# Fitting an antibody Fv to a Paracoccus HPt domain

This site on an HPt domain-containing protein from Paracoccus poses a mixed chemical problem. Its helices display arginines, glutamates and a histidine alongside exposed leucines, so a binder has to cover hydrophobic surface without stranding charges. All structures and binding changes here are computed, and none is measured.

Target: MEKVAILEVDEEINVDGRRIGEIVAELGETAAQSLLVSALEHLAEAFRQTMRAAEAGDFAQAVSHLDRLSRLAWQVGLVSLAGVAIDVGRCAETGDMAGFAATLARLSRVVNRSLTEIWDHDLDAEE

Starting Fv: VH: QVQLQESGPGLVAPSQSLSITCTVSGFSLDDYFMNWVRQPPGKGLEWLGMILSSGKAHYNSALKSRLSISKDNSKSQVFLKMNSLHTDDTARYYCARYDGDGLLYWGQGTTVTVSS VL: DIVLTQSPASLSASVGETVTITCRASGNILNNLAWYQQKQGKSPQLLVYYADRLEDGVPSRFSGSGSGTQYSLKINSLQPDDFGSYYCQHDLFYPYTFGGGTKLEIK

Backbone model:
Amino acid sequence: MEKVAILEVDEEINVDGRRIGEIVAELGETAAQSLLVSALEHLAEAFRQTMRAAEAGDFAQAVSHLDRLSRLAWQVGLVSLAGVAIDVGRCAETGDMAGFAATLARLSRVVNRSLTEIWDHDLDAEE
Amino acid sequence: QVQLQESGPGLVAPSQSLSITCTVSGFSLDDYFMNWVRQPPGKGLEWLGMILSSGKAHYNSALKSRLSISKDNSKSQVFLKMNSLHTDDTARYYCARYDGDGLLYWGQGTTVTVSS
Amino acid sequence: DIVLTQSPASLSASVGETVTITCRASGNILNNLAWYQQKQGKSPQLLVYYADRLEDGVPSRFSGSGSGTQYSLKINSLQPDDFGSYYCQHDLFYPYTFGGGTKLEIK
């Protein structure tokens, strides 16, 4: 089993190590690493695009970026992040603006923690 | 209005370098990934590379040693440089904006002919 | 690197026919596949993304399907405007390769 950071905070962060193992089994290690790098780069961008769309009041665009964010998160085993993104999108689609604001704030915290824990660093990811 | 416009040299001699500029409007290069794609006459599309909003770039594996992609956010411009040109590099060169799930906006492309 | 093998390379069909173009990936691309249409002399246009999602403004007679390594673009009831070249591309991990293309010509 590959060593995946398990982030167990109140808000959140749950990485499905079995999902990573499935990706390695299907794609091989080199391709799986390339996938993870690409997915994290695209997750960060989708999150920024979500925030900008929400700030501009363009909720249709925010929902579109949230859908992409959730698919990418799911693909790399960031299950909690995917779930929060789905909740934010649902709030926007149903017109629950108080829920949208609350879940968007939660998404921001979960994204920042996920990217910090997984991306950062060269800390010996047990090379 | 999202717009992309490529400009390049037209005719270039073999062994020289190619520089193409993509000028964009209607969006910020801080928010989107930009791609370069080429198409030789009568042939298919070939992905050359992508520059992320951060400025980091990824390249076609076969061409990586000859390619450089950069950008200038303040000028709304993305640059493609290719060294050591061959006649096989004759193609129409496109820039395109990656819209999260695909290349939604494309420039009209600029033709580069590599010939003596 | 993922290689996309498109077939057929060339296809002749009549207006009103239904055609299917296939794209096979050398490894699982997890539905991260897009389809593009390119009419003669024009830039490519996105038709389908994420294997089966239709881009806004694309006619519903176009549909994408597939998973894993096998993907298809189906065009029902061909119209004169549908003739041209079609390309698949994957876009999950680098490099983002294109298929070799399929030229769809009027019979």

Numbering runs sequentially along each chain. Each mutant is built on, and compared with, the best design so far, called the working design.

## 1. Heavy-chain D31H, F33Y; light-chain N32D

Predicted affinity after these swaps is greatly reduced. Heavy-chain Asp31 normally forms a salt bridge with target Arg52, while Phe33 rests against target His42 and Glu45. Losing the bridge could hurt, but the mutant has no reliable pose from which to assign blame.

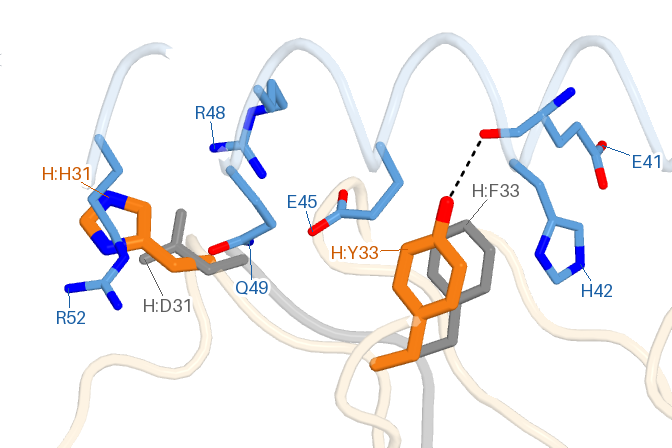
Heavy-chain D31H and F33Y near target His42, Glu45 and Arg52, with old side chains gray, new ones orange and target residues blue. Each close-up shows one of several predicted models, with close polar atoms joined by dashes; the text goes by what most predictions agree on, which may be fewer bonds.

## 2. Heavy-chain F33L, Y98Q; light-chain N32L, F93I

With these swaps, the modelled complex appears about as stable as before. Both heavy-chain replacements only graze target His42, while light-chain Ile93 keeps contact with target Ser34 and Leu35. New hydrogen bonds elsewhere, to target Gln61 and Glu45, may offset the lost ring packing. The starting design stays.

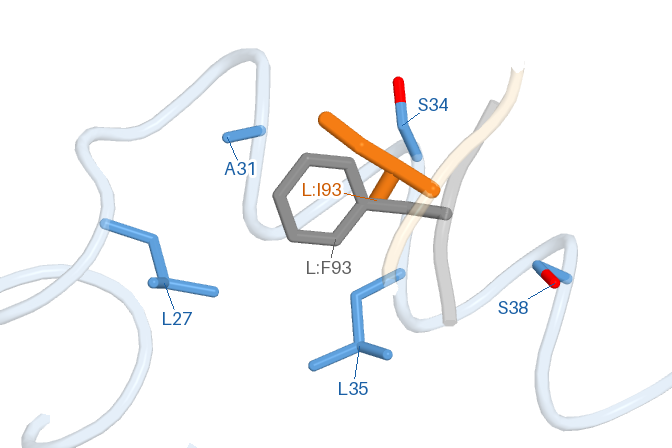
Light-chain F93I beside target Ser34 and Leu35.

## 3. Heavy-chain S53D

The predicted outcome for S53D is a gain. Serine's hydrogen bond to target Arg48 becomes a salt bridge, and pairing that positive group with a carboxylate probably explains the benefit. Light-chain Asn32 also picks up a hydrogen bond to target Gln75. S53D enters the working design.

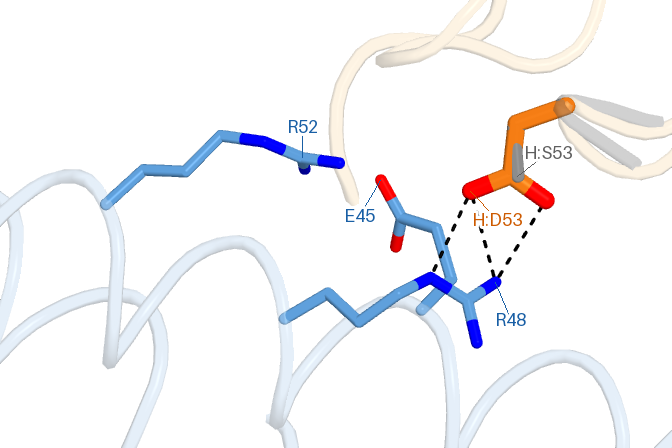
Heavy-chain S53D with target Glu45, Arg48 and Arg52.

## 4. Heavy-chain F33W; light-chain N32E, L92I

Together these swaps strengthen predicted binding. The broader ring of heavy-chain Trp33 covers target Glu41 as well as His42 and Glu45. Light-chain Ile92 reaches target Leu72 while keeping Leu35, although Glu32 gives up the bond to target Gln75. Wider packing is a plausible cause, but no swap is isolated. All three carry forward.

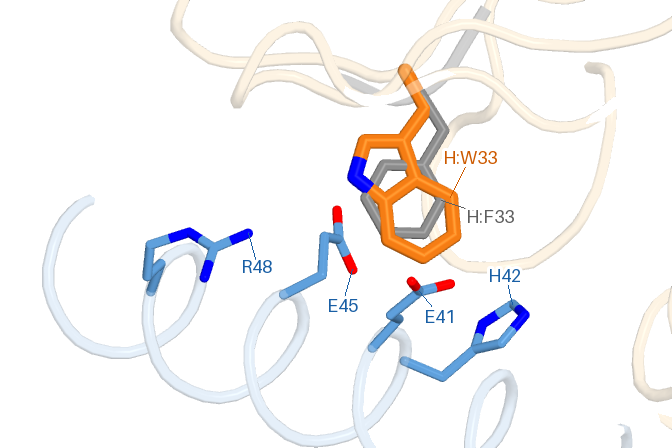
Heavy-chain F33W with target Glu41, His42 and Glu45.

## 5. Heavy-chain Y32W, W33N; light-chain Y94H

Placed in the working design, this set shifts predicted binding very unfavorably. Heavy-chain Asn33 trades the indole's packing for a hydrogen bond to target Gln49, and light-chain His94 bonds to target His42 instead of Glu41. The pose moves, with heavy-chain Trp32 landing on target Gln61 and His65. The new contacts apparently cannot replace those around target Glu41.

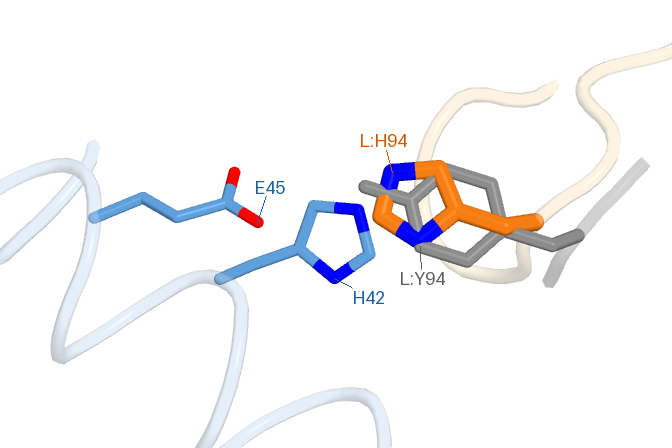
Light-chain Y94H near target His42 and Glu45, with the old binder laid onto the new pose.

## 6. Heavy-chain A57S

Predicted affinity after A57S is essentially unchanged. Neither alanine nor serine makes a lasting target contact here, so the added hydroxyl seems to have little to offer. The swap is not kept.

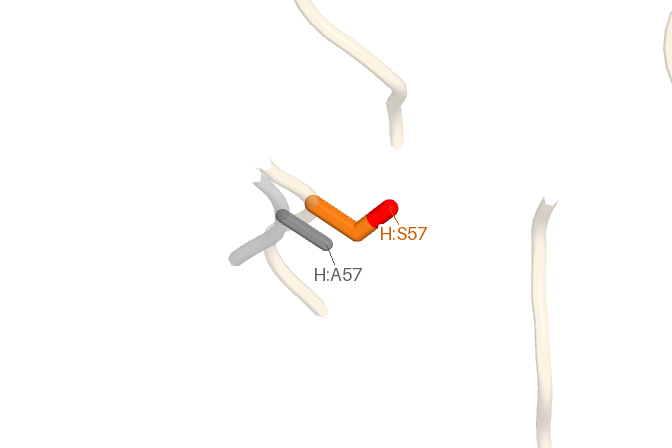
Heavy-chain A57S, with no target residue close enough to draw.

## 7. Heavy-chain Y98L; light-chain L30I, D91Y, Y96L

Carrying these swaps, the modelled complex appears far less stable. Heavy-chain Tyr98, light-chain Tyr96 and the backbone of light-chain Asp91 all hydrogen-bond to target His42 in the working design. Disturbing them together may be too much, but without a dependable pose that remains a guess.

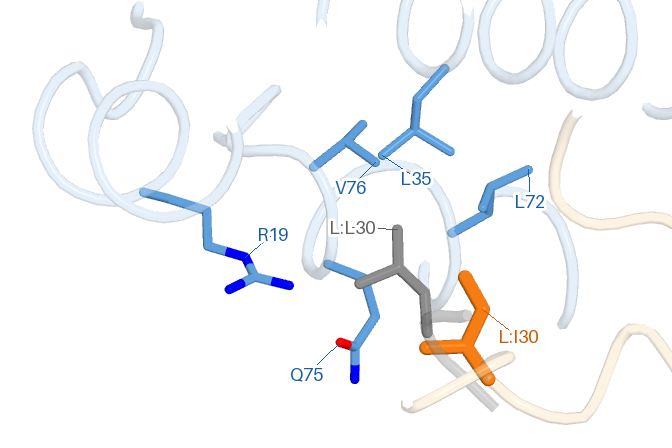
Light-chain L30I near target Leu35, Leu72 and Gln75.

## 8. Light-chain I92F

The predicted result for I92F is a loss. Phenylalanine keeps target Leu35 and the backbone hydrogen bond to Ser38, but misses Leu72. Light-chain Leu30 also loses its contact with target Leu35. A flat, bulky ring seems to fit between these leucines less well than a branched aliphatic group.

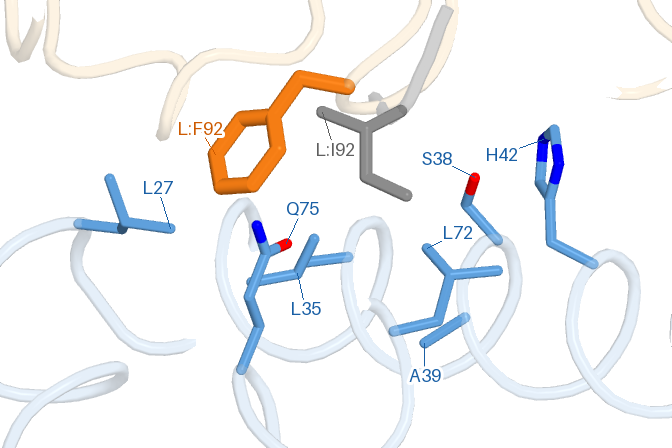
Light-chain I92F with target Leu35, Ser38 and Leu72.

## 9. Heavy-chain D31K; light-chain L30P, Y50Q

These swaps sharply weaken predicted binding. Heavy-chain Lys31 puts a positive charge where aspartate paired with target Arg52. Light-chain Pro30 loses target Leu35, and Gln50 leaves target Arg71 for Ser64 and Arg68 as the pose shifts. Both the charge reversal and the reduced leucine coverage could contribute.

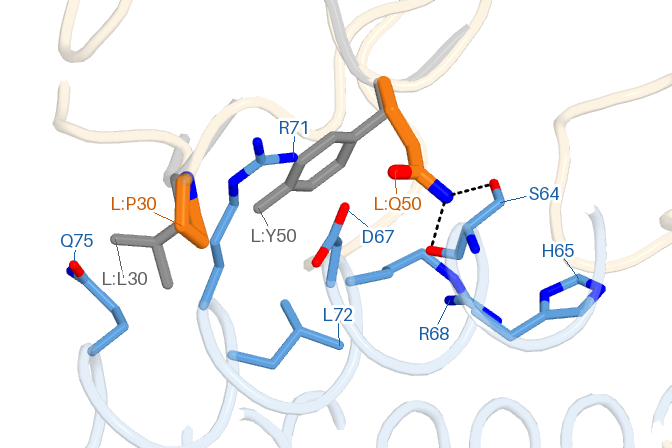
Light-chain L30P and Y50Q near target Ser64, Arg68, Arg71 and Gln75, with the old binder laid onto the new pose.

## 10. Light-chain R53Y, F93Y, Y94V

In the working design, this combination moves predicted binding steeply downward. Light-chain Val94 cannot reproduce tyrosine's hydrogen bond to target Glu41 and only brushes Ser38. Light-chain Tyr93 loses target Leu27, while Tyr53 exchanges a salt bridge with target Asp67 for a hydrogen bond to Arg71. The missing Glu41 bond is a suspect, though not a proven cause.

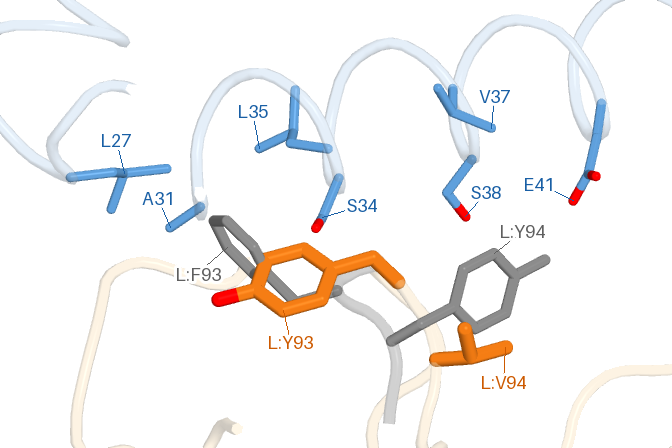
Light-chain F93Y and Y94V with target Leu27, Leu35, Ser38 and Glu41.

## 11. Heavy-chain D31Y, D53E, K56R; light-chain I92T

Predicted affinity after these swaps is reduced. Heavy-chain Glu53 and Arg56 preserve the salt bridges to target Arg48 and Glu41, but Tyr31 can only lean on target Arg52. The smaller, polar light-chain Thr92 hardly reaches target Leu35. The cost probably lies with these last two swaps.

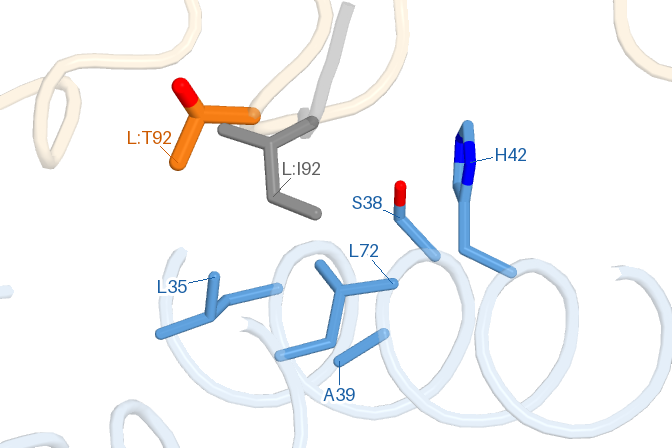
Light-chain I92T with target Leu35, Ser38 and Leu72.

## 12. Light-chain L30Q

With L30Q, the modelled complex appears less stable. Glutamine gains a hydrogen bond to target Arg19 but gives up Leu35. Nearby, light-chain Phe93 loses target Leu27, and backbone bonds to target Ser38 and His42 disappear. An exposed polar contact looks like poor payment for hydrophobic packing that may also steady the neighboring loop.

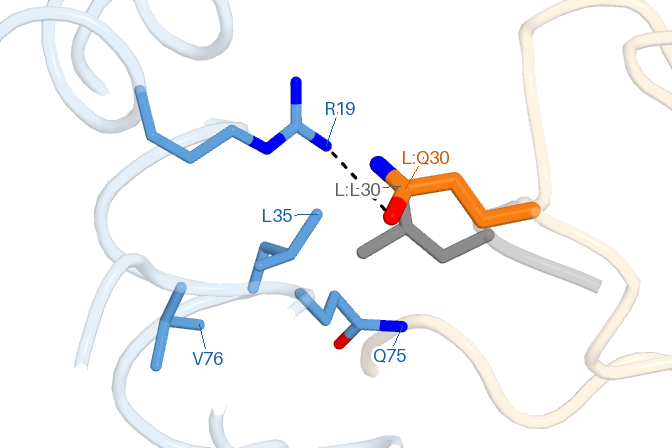
Light-chain L30Q with target Arg19, Leu35 and Gln75.

## 13. Light-chain R53H, D91E, F93I, Y96A

The predicted outcome for this set is a gain. Light-chain Glu91 packs against and hydrogen-bonds to target His42, while Ala96 gives up tyrosine's bond there, perhaps making room. Light-chain Ile93 adds target Ala31 to Leu27 and Leu35. Light-chain His53 loses the bridge to target Asp67 but removes an arginine from beside target Arg71, possibly easing repulsion. Credit cannot be divided, and all four carry forward.

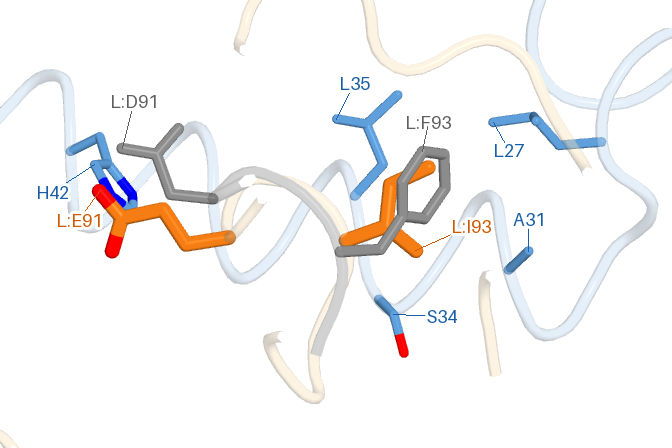
Light-chain F93I and D91E with target Leu27, Ala31, Leu35 and His42.

## 14. Heavy-chain D53S, H58Y, D101G; light-chain I92V

These swaps weaken predicted binding. Heavy-chain Ser53 surrenders the bridge to target Arg48, and the shorter light-chain Val92 loses target Leu35 and Leu72. Heavy-chain Tyr58 still bonds to target Glu41, but the pose shifts. Undoing S53D and shrinking Ile92 are the likeliest costs.

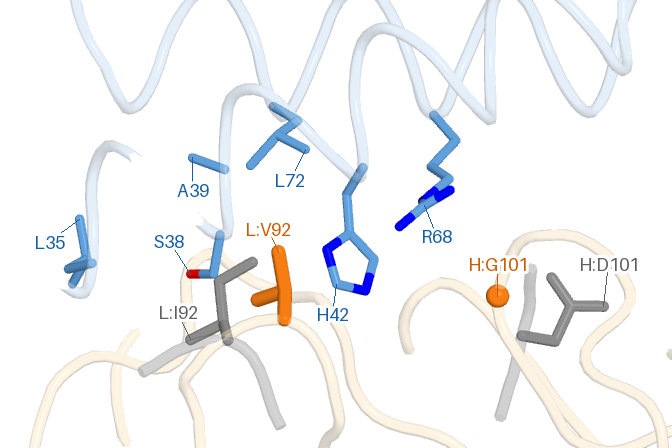
Light-chain I92V and heavy-chain D101G with target Leu35, His42, Arg68 and Leu72.

## 15. Heavy-chain Y98F

Placed in the working design, Y98F leaves predicted binding about where it was. The ring stays against target His42 but loses Glu45, suggesting that the hydroxyl matters little in this background. Tyrosine is retained.

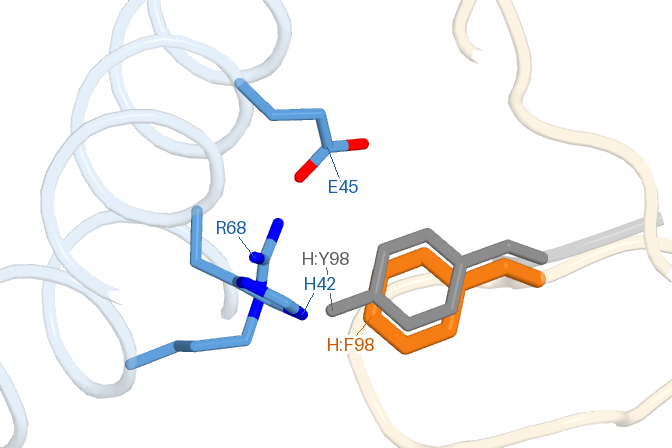
Heavy-chain Y98F with target His42, Glu45 and Arg68.

## What this target wants

The best design is mutant 13, which has a confidently modelled interface and is predicted to bind far better than the start. It carries heavy-chain F33W and S53D, plus light-chain N32E, R53H, D91E, L92I, F93I and Y96A.

Final Fv: VH: QVQLQESGPGLVAPSQSLSITCTVSGFSLDDYWMNWVRQPPGKGLEWLGMILDSGKAHYNSALKSRLSISKDNSKSQVFLKMNSLHTDDTARYYCARYDGDGLLYWGQGTTVTVSS VL: DIVLTQSPASLSASVGETVTITCRASGNILNELAWYQQKQGKSPQLLVYYADHLEDGVPSRFSGSGSGTQYSLKINSLQPDDFGSYYCQHEIIYPATFGGGTKLEIK

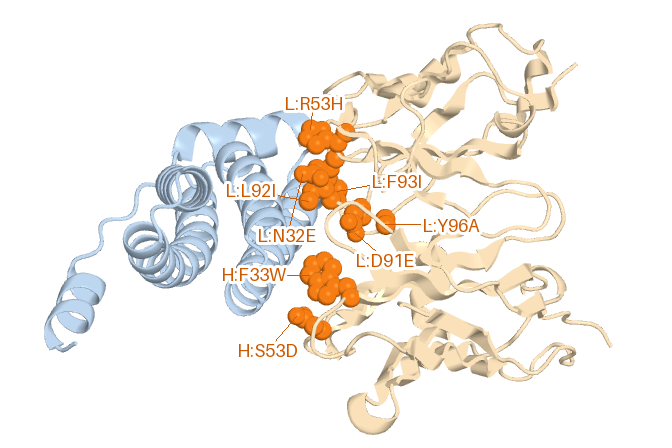
The final complex, target pale blue and binder pale orange, with side chains that differ from the start as orange spheres.

The predictions favor carboxylates at heavy-chain 53 and 31, facing target Arg48 and Arg52, with position 53 the better supported. Target Glu41 is served by a positive charge at heavy-chain 56 and hydrogen-bond donors at heavy-chain 58 and light-chain Tyr94. Around target His42, the favored arrangement has rings at heavy-chain 33 and 98 and glutamate at light-chain 91, although those preferences rest largely on combined swaps.

Over target Leu27, Leu35 and Leu72, the predictions favor branched aliphatic side chains: light-chain Leu30, Ile92 and Ile93. The clearest things to avoid are phenylalanine at light-chain 92 and glutamine at light-chain 30. Combined swaps also caution against shrinking light-chain 92, replacing light-chain Tyr94 or removing the charge of heavy-chain Asp31.